Researcher: The target is an SRPBCC family protein from Gemmatimonas sp.: MPWVTAATATTSASADAVWACYRDPATWAAWDDDVQGASIDGPFATGVTGSLRPAAGPPLRFLMERCDPGHGFDTLTLVPHRRLPLVRIRFRHELTPLAGGGCEIMHRVEMAGPLAALFARLMGPGFQRGLPHTVRRLAEYAAARTAPDHAR

The starting binder is a nanobody, numbered sequentially along its chain: QVQLVESGGGLVQPGGSLRLSCAASGFTIDNYNLGWFRQDPGKEREFVAALDVIEGTTAYADSVKGRFTISRDNAKNTLYLQMNNPKPEDTAVYYCARGRPDTPLISPSNVLYWGQGTQVTVSS

This is the structural model for those sequences.
Amino acid sequence: MPWVTAATATTSASADAVWACYRDPATWAAWDDDVQGASIDGPFATGVTGSLRPAAGPPLRFLMERCDPGHGFDTLTLVPHRRLPLVRIRFRHELTPLAGGGCEIMHRVEMAGPLAALFARLMGPGFQRGLPHTVRRLAEYAAARTAPDHAR
Amino acid sequence: QVQLVESGGGLVQPGGSLRLSCAASGFTIDNYNLGWFRQDPGKEREFVAALDVIEGTTAYADSVKGRFTISRDNAKNTLYLQMNNPKPEDTAVYYCARGRPDTPLISPSNVLYWGQGTQVTVSS
């Protein structure tokens, strides 16, 4: 069984507006306190790789395992690296449009592999505290970006 | 949009078996807590079975333990309820339900989305 944690939040922002935040790694540090910076090595699409500079720890590589524009995306990080995958960390993201407008945002972290239990003990509490905060921050960030512009 | 569509209900004899299906659309079932509830006419919906995606566990109402099994097929985005050895008191409308991933789905108050329901009738 992989170690899992997940959180949701709702926002008045549309799924497309939240997706615009996901597809632009330059925004990630603004709504995810655990990210100092990120880049992707091409289009925001399945199979493309990228880099993430976390708030704590060394730079990480990720693979875009799934990208479903407007709906969600998943990344895979292999720790310490792809040739020695002692821990496989997946970050899953899903957007669900709400009938009255806006959307529900879901973030999920999974850890699996030979050392996953150790990583869950060390990193798990941080993810458990952080994911609820991150989805709320993204919900607010996306809503603020879609607010009517009163200046020209 | 979130949509949950139950199927597989019908008439079953005591001691037989029946499998309920719930086809989900608009979300990935592996990302949320899912469950089955049932309702007699004039009564509140009652908990039957649930999957907890964080703990990776299942929960069952005492009245169905050992007889019913909840499962899912992520590739088909479908939730199942296998009903073995049904009893007349299992006669009800069965509802598929989705909640939050971080809240156990053992109470109707924790359900965010309901299916339309499917009738199960266990003959006497």

Where does it sit?

Modeller: Mainly on target strands carrying Val4 to Thr8, Arg92 to Leu98, and Glu104 to Arg108. The binder's CDR1 loop hydrogen-bonds to Glu94, CDR2 rests against Thr5, and CDR3 reaches Thr8 and Glu104. All structures and binding changes here are computed, not measured in a lab. Each trial is compared with the reference, the best design so far.

Researcher: Estimate what glycine 26 to alanine with phenylalanine 27 to aspartate does to binding.

Modeller: It likely impairs it severely. Both CDR1 residues only graze the target around Thr96, yet the variant has no reliable pose. The loop may need them for its shape.

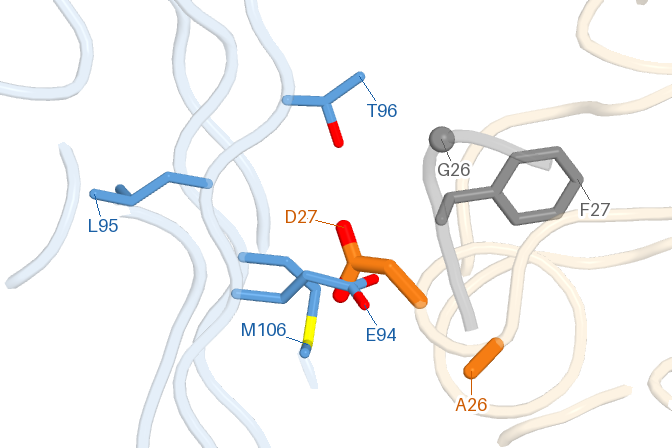
Mutations at 26 and 27, overlaid on the reference pose near Glu94 and Thr96, with old side chains gray, new ones orange and target residues blue. Each close-up shows one of several predicted models, with close polar atoms joined by dashes; the description keeps to bonds found in a majority of the models.

Researcher: Does binding get worse or better with aspartate 102 to arginine and tyrosine 113 to valine?

Modeller: Much worse, most likely. In CDR3, Asp102 brushes the target's Ala6, and Tyr113 its Leu98 and Glu104. The variant cannot be placed confidently, and either the charge reversal or the lost ring could be responsible.

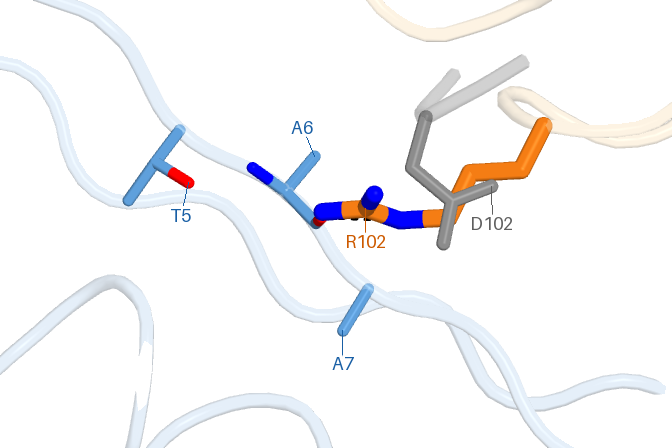
Aspartate 102 to arginine, beside target Thr5, Ala6 and Ala7.

Researcher: Is binding worse or better with asparagine 110 to arginine and leucine 112 to arginine?

Modeller: Better, by prediction, and this becomes the reference. In CDR3, position 110 makes no lasting contact either way. Leu112 hardly reaches the target's Glu104, whereas Arg112 forms a salt bridge with it, plausibly a good charge match. The binder's Asp30 also switches its salt bridge from Arg108 to Arg92, which Asn31 now hydrogen-bonds to.

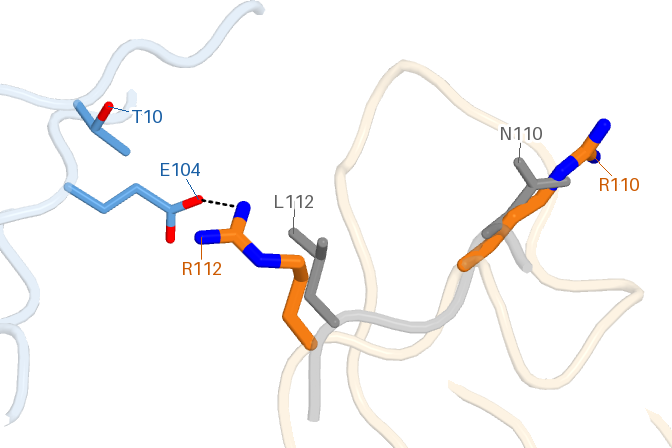
Arginines at 110 and 112, with target Thr10 and Glu104.

Researcher: Relative to the reference, would glycine 56 to alanine with arginine 98 to tyrosine raise or lower binding?

Modeller: Lower it sharply, most likely, with no dependable pose. Gly56 in CDR2 only skims the target's Met1, but Arg98 in CDR3 hydrogen-bonds to Thr96 and pairs with Glu104. Tyrosine cannot supply that charge, though the alanine may also hurt.

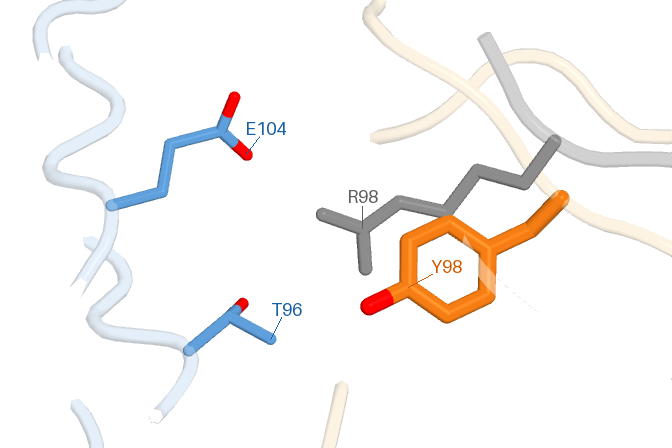
Arginine 98 to tyrosine, near target Thr96 and Glu104.

Researcher: How do threonine 28 to asparagine and asparagine 31 to threonine alter recognition?

Modeller: Predicted recognition worsens greatly. In CDR1, Thr28 holds the target's Glu94 through backbone and side chain, while Asn31 bonds to Arg92 and lies against Met106. No convincing pose survives the swap, suggesting that polarity needs the proper reach and geometry.

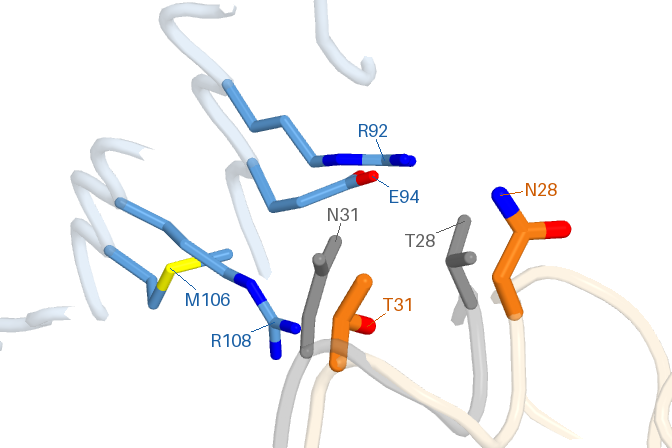
Mutations at 28 and 31, near target Arg92, Glu94 and Met106.

Researcher: Estimate the effect of phenylalanine 27 to tryptophan with asparagine 31 to methionine.

Modeller: It likely impairs binding badly. Trp27 still only grazes the target's Glu94. Met31 spreads over Arg92, Met106 and their neighbours but gives up the hydrogen bond to Arg92, and the binder's Asp30 ends up near the like-charged Glu110. Extra packing apparently does not compensate.

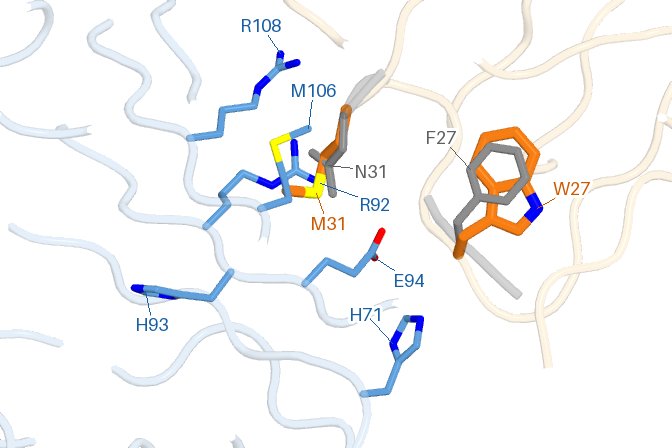
Mutations at 27 and 31, near target Arg92, Glu94, Met106 and Arg108.

Researcher: Does binding get worse or better with aspartate 30 to leucine and isoleucine 54 to glycine?

Modeller: Far worse, most likely, and the pose becomes uncertain. Leucine cannot replace the salt bridge from CDR1's Asp30 to the target's Arg92. Glycine removes the CDR2 side chain covering Val4, Thr5 and Ala6. Either loss could matter.

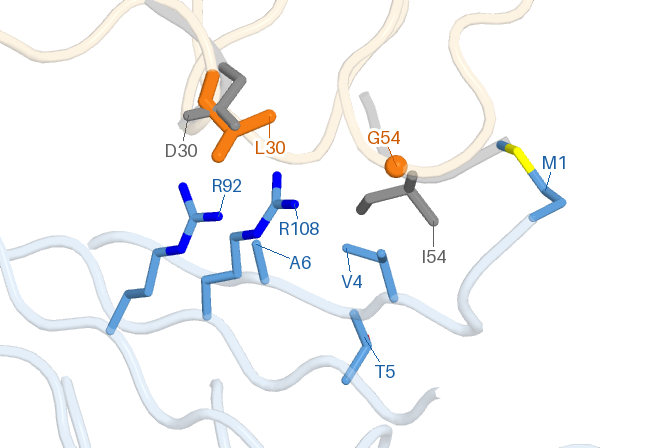
Mutations at 30 and 54, overlaid on the reference pose near target Val4, Thr5, Ala6 and Arg92.

Researcher: Is binding worse or better with glutamate 55 to arginine and arginine 110 to asparagine?

Modeller: Neither; it is predicted to be about the same, so the reference stays. Position 55 in CDR2 loses a faint touch on the target's Met1, and 110 remains out of contact. This hints that Arg112 mattered more in the earlier pair.

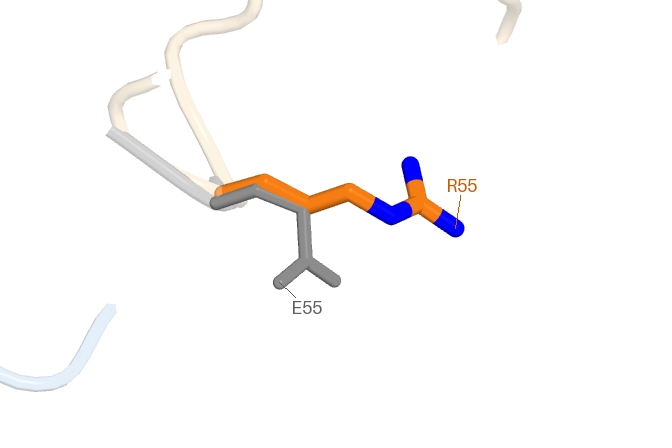
Glutamate 55 to arginine, with no target residue close enough to draw.

Researcher: Would threonine 58 to alanine with serine 107 to aspartate be expected to raise or lower binding?

Modeller: Raise it, most likely, and both carry forward. Neither position, in CDR2 and CDR3 respectively, contacts the target steadily before or after, so any effect seems indirect. Elsewhere, the binder's Arg112 settles against Leu98, Tyr113 against Thr96, and Asp30 regains its salt bridge to Arg108.

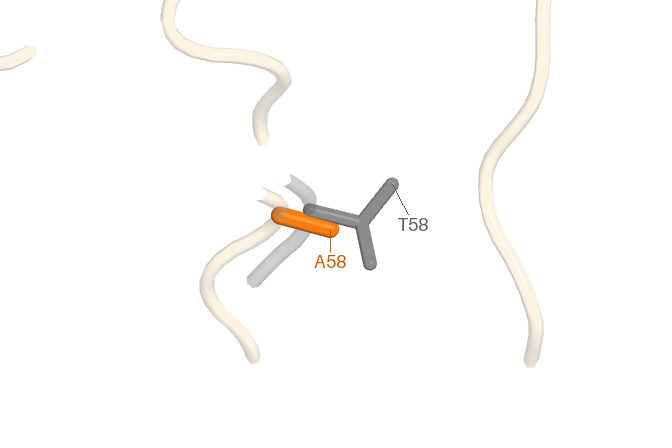
Threonine 58 to alanine, with no target residue within drawing range.

Researcher: How do leucine 34 to methionine and aspartate 102 to glutamate alter recognition?

Modeller: Predicted recognition improves, making this the reference. Position 34 in CDR1 stays off the target. Asp102 rests on the target's Ala7, while the longer glutamate also reaches Thr8, hydrogen-bonding to its backbone and side chain. That reach plausibly helps, although it is not tested alone, and Asp30 loses the Arg108 salt bridge again.

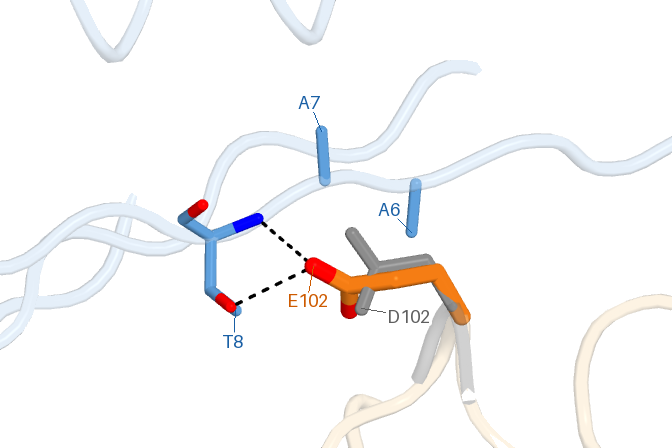
Aspartate 102 to glutamate, beside target Ala6, Ala7 and Thr8.

Researcher: Estimate what tyrosine 32 to histidine with glycine 56 to tryptophan does.

Modeller: It likely impairs binding heavily. In CDR1, His32 keeps the hydrogen bond to the target's Glu94 and the contact with Met106, but no longer packs against Glu94. Trp56 adds contact with Met1 and Pro2. These modest shifts don't explain the drop; perhaps CDR2 needs glycine's flexibility.

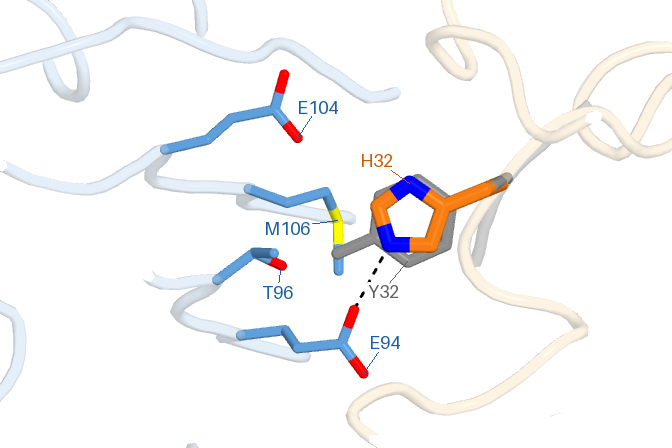
Tyrosine 32 to histidine, near target Glu94 and Met106.

Researcher: Does binding get worse or better with glycine 26 to arginine and tyrosine 113 to aspartate?

Modeller: Worse, most likely. Position 26 stays clear of the target. Asp113 loses the ring's contact with the target's Thr96 and brings negative charge toward Glu104, which may be unfavorable. The binder's Arg98 also lets go of its hydrogen bond to Thr96, and Arg112 leaves Leu98.

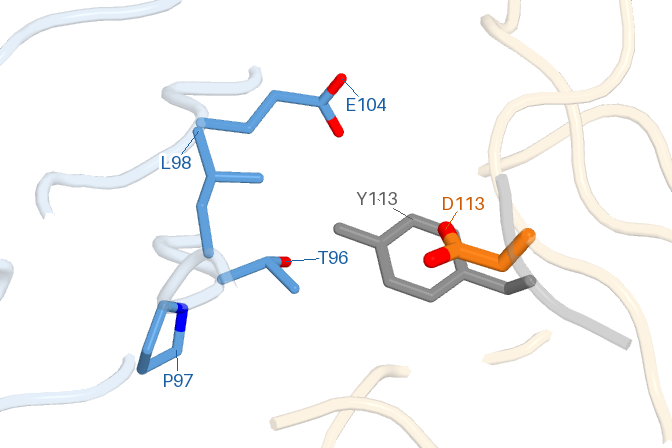
Tyrosine 113 to aspartate, near target Thr96, Leu98 and Glu104.

Researcher: Is binding worse or better with glycine 26 to lysine and tyrosine 32 to tryptophan?

Modeller: Neither; the prediction is roughly unchanged, and the reference stays. Lys26 makes no steady contact, so glycine seems dispensable there. Trp32 retains the bond to the target's Glu94 and the contact with Met106, and extends to Thr8 and Glu104. A large ring that donates a hydrogen bond appears sufficient.

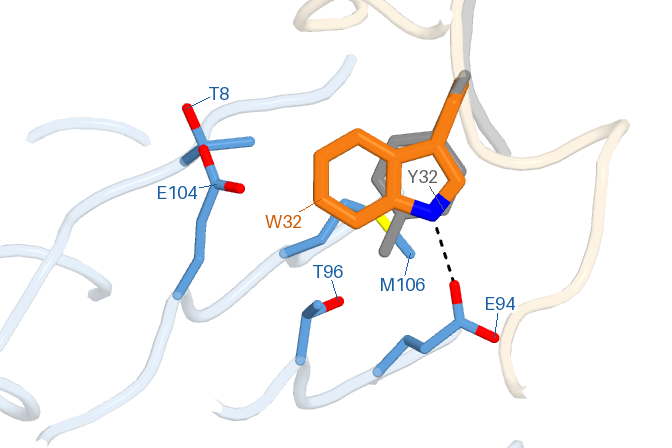
Tyrosine 32 to tryptophan, among target Thr8, Glu94, Glu104 and Met106.

Researcher: Relative to the reference, would phenylalanine 27 to tryptophan with isoleucine 54 to leucine raise or lower binding?

Modeller: Lower it, most likely. Trp27 again only brushes the target's Glu94. Leu54 adds Ala6 to isoleucine's contacts with Val4 and Thr5, while the binder's Arg112 loses Leu98. The contacts give no clear cause, though every variant replacing Phe27 has fared worse.

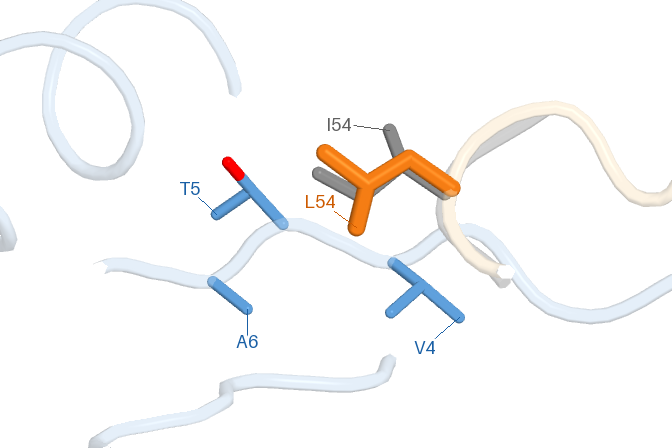
Isoleucine 54 to leucine, against target Val4, Thr5 and Ala6.

Researcher: How do isoleucine 54 to asparagine and arginine 98 to lysine alter recognition?

Modeller: Predicted recognition worsens greatly. Asn54 trades packing on the target's Val4 and Thr5 for a hydrogen bond to Ala6's backbone. Lys98 keeps the Glu104 salt bridge but loses Thr96, and the binder's Asn31 shifts from Arg92 to Arg108. Keeping the charge is apparently not enough to rescue this pair.

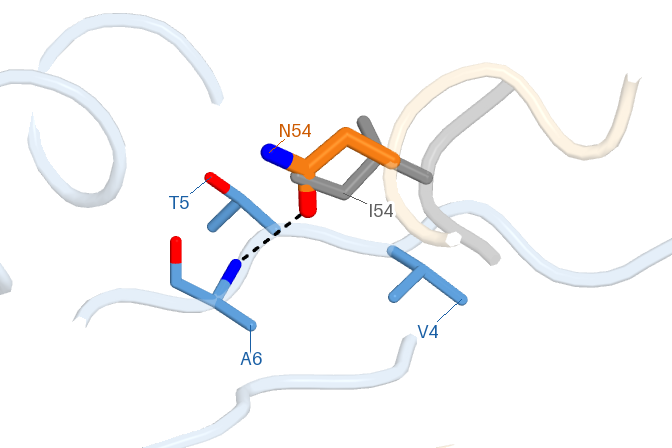
Isoleucine 54 to asparagine, beside target Val4, Thr5 and Ala6.

Researcher: Which design is best overall?

Modeller: The one carrying Met34, Ala58, Glu102, Asp107, Arg110 and Arg112. It has a confidently modelled interface and is predicted to bind far better than the start: QVQLVESGGGLVQPGGSLRLSCAASGFTIDNYNMGWFRQDPGKEREFVAALDVIEGTAAYADSVKGRFTISRDNAKNTLYLQMNNPKPEDTAVYYCARGRPETPLIDPSRVRYWGQGTQVTVSS

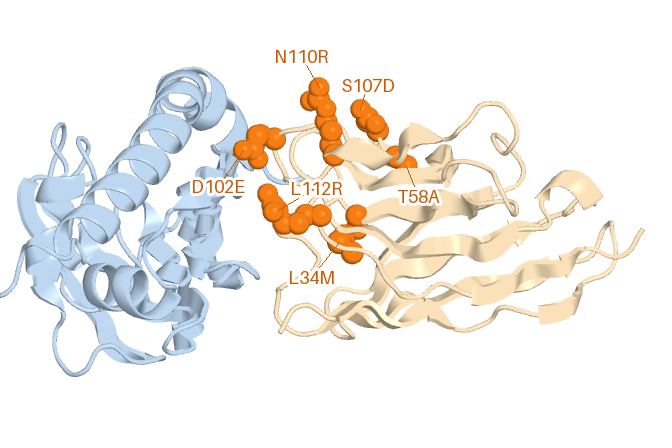
The final complex, with the target pale blue, the binder pale orange and mutated side chains as orange spheres.

Researcher: What does this target want from a binder?

Modeller: The predictions favor a polar CDR1: Thr28 and a large hydrogen-bonding ring at 32 for the target's Glu94, with Asp30 and Asn31 for Arg92. They favor isoleucine at 54 over Val4 and Thr5. In CDR3, they favor Arg98 spanning Thr96 and Glu104, Arg100, Pro101 and Glu102 gathered around Thr8, and Tyr113 on Thr96. Arg112 also looks useful, though it ends up against Leu98 without its earlier salt bridge.

Since mutations come in pairs, individual blame is tentative. Still, the predictions discourage replacing Phe27 or Gly56, putting hydrophobic side chains at 30 or 31, removing the ring at 113, and adding bulk merely to gain contact.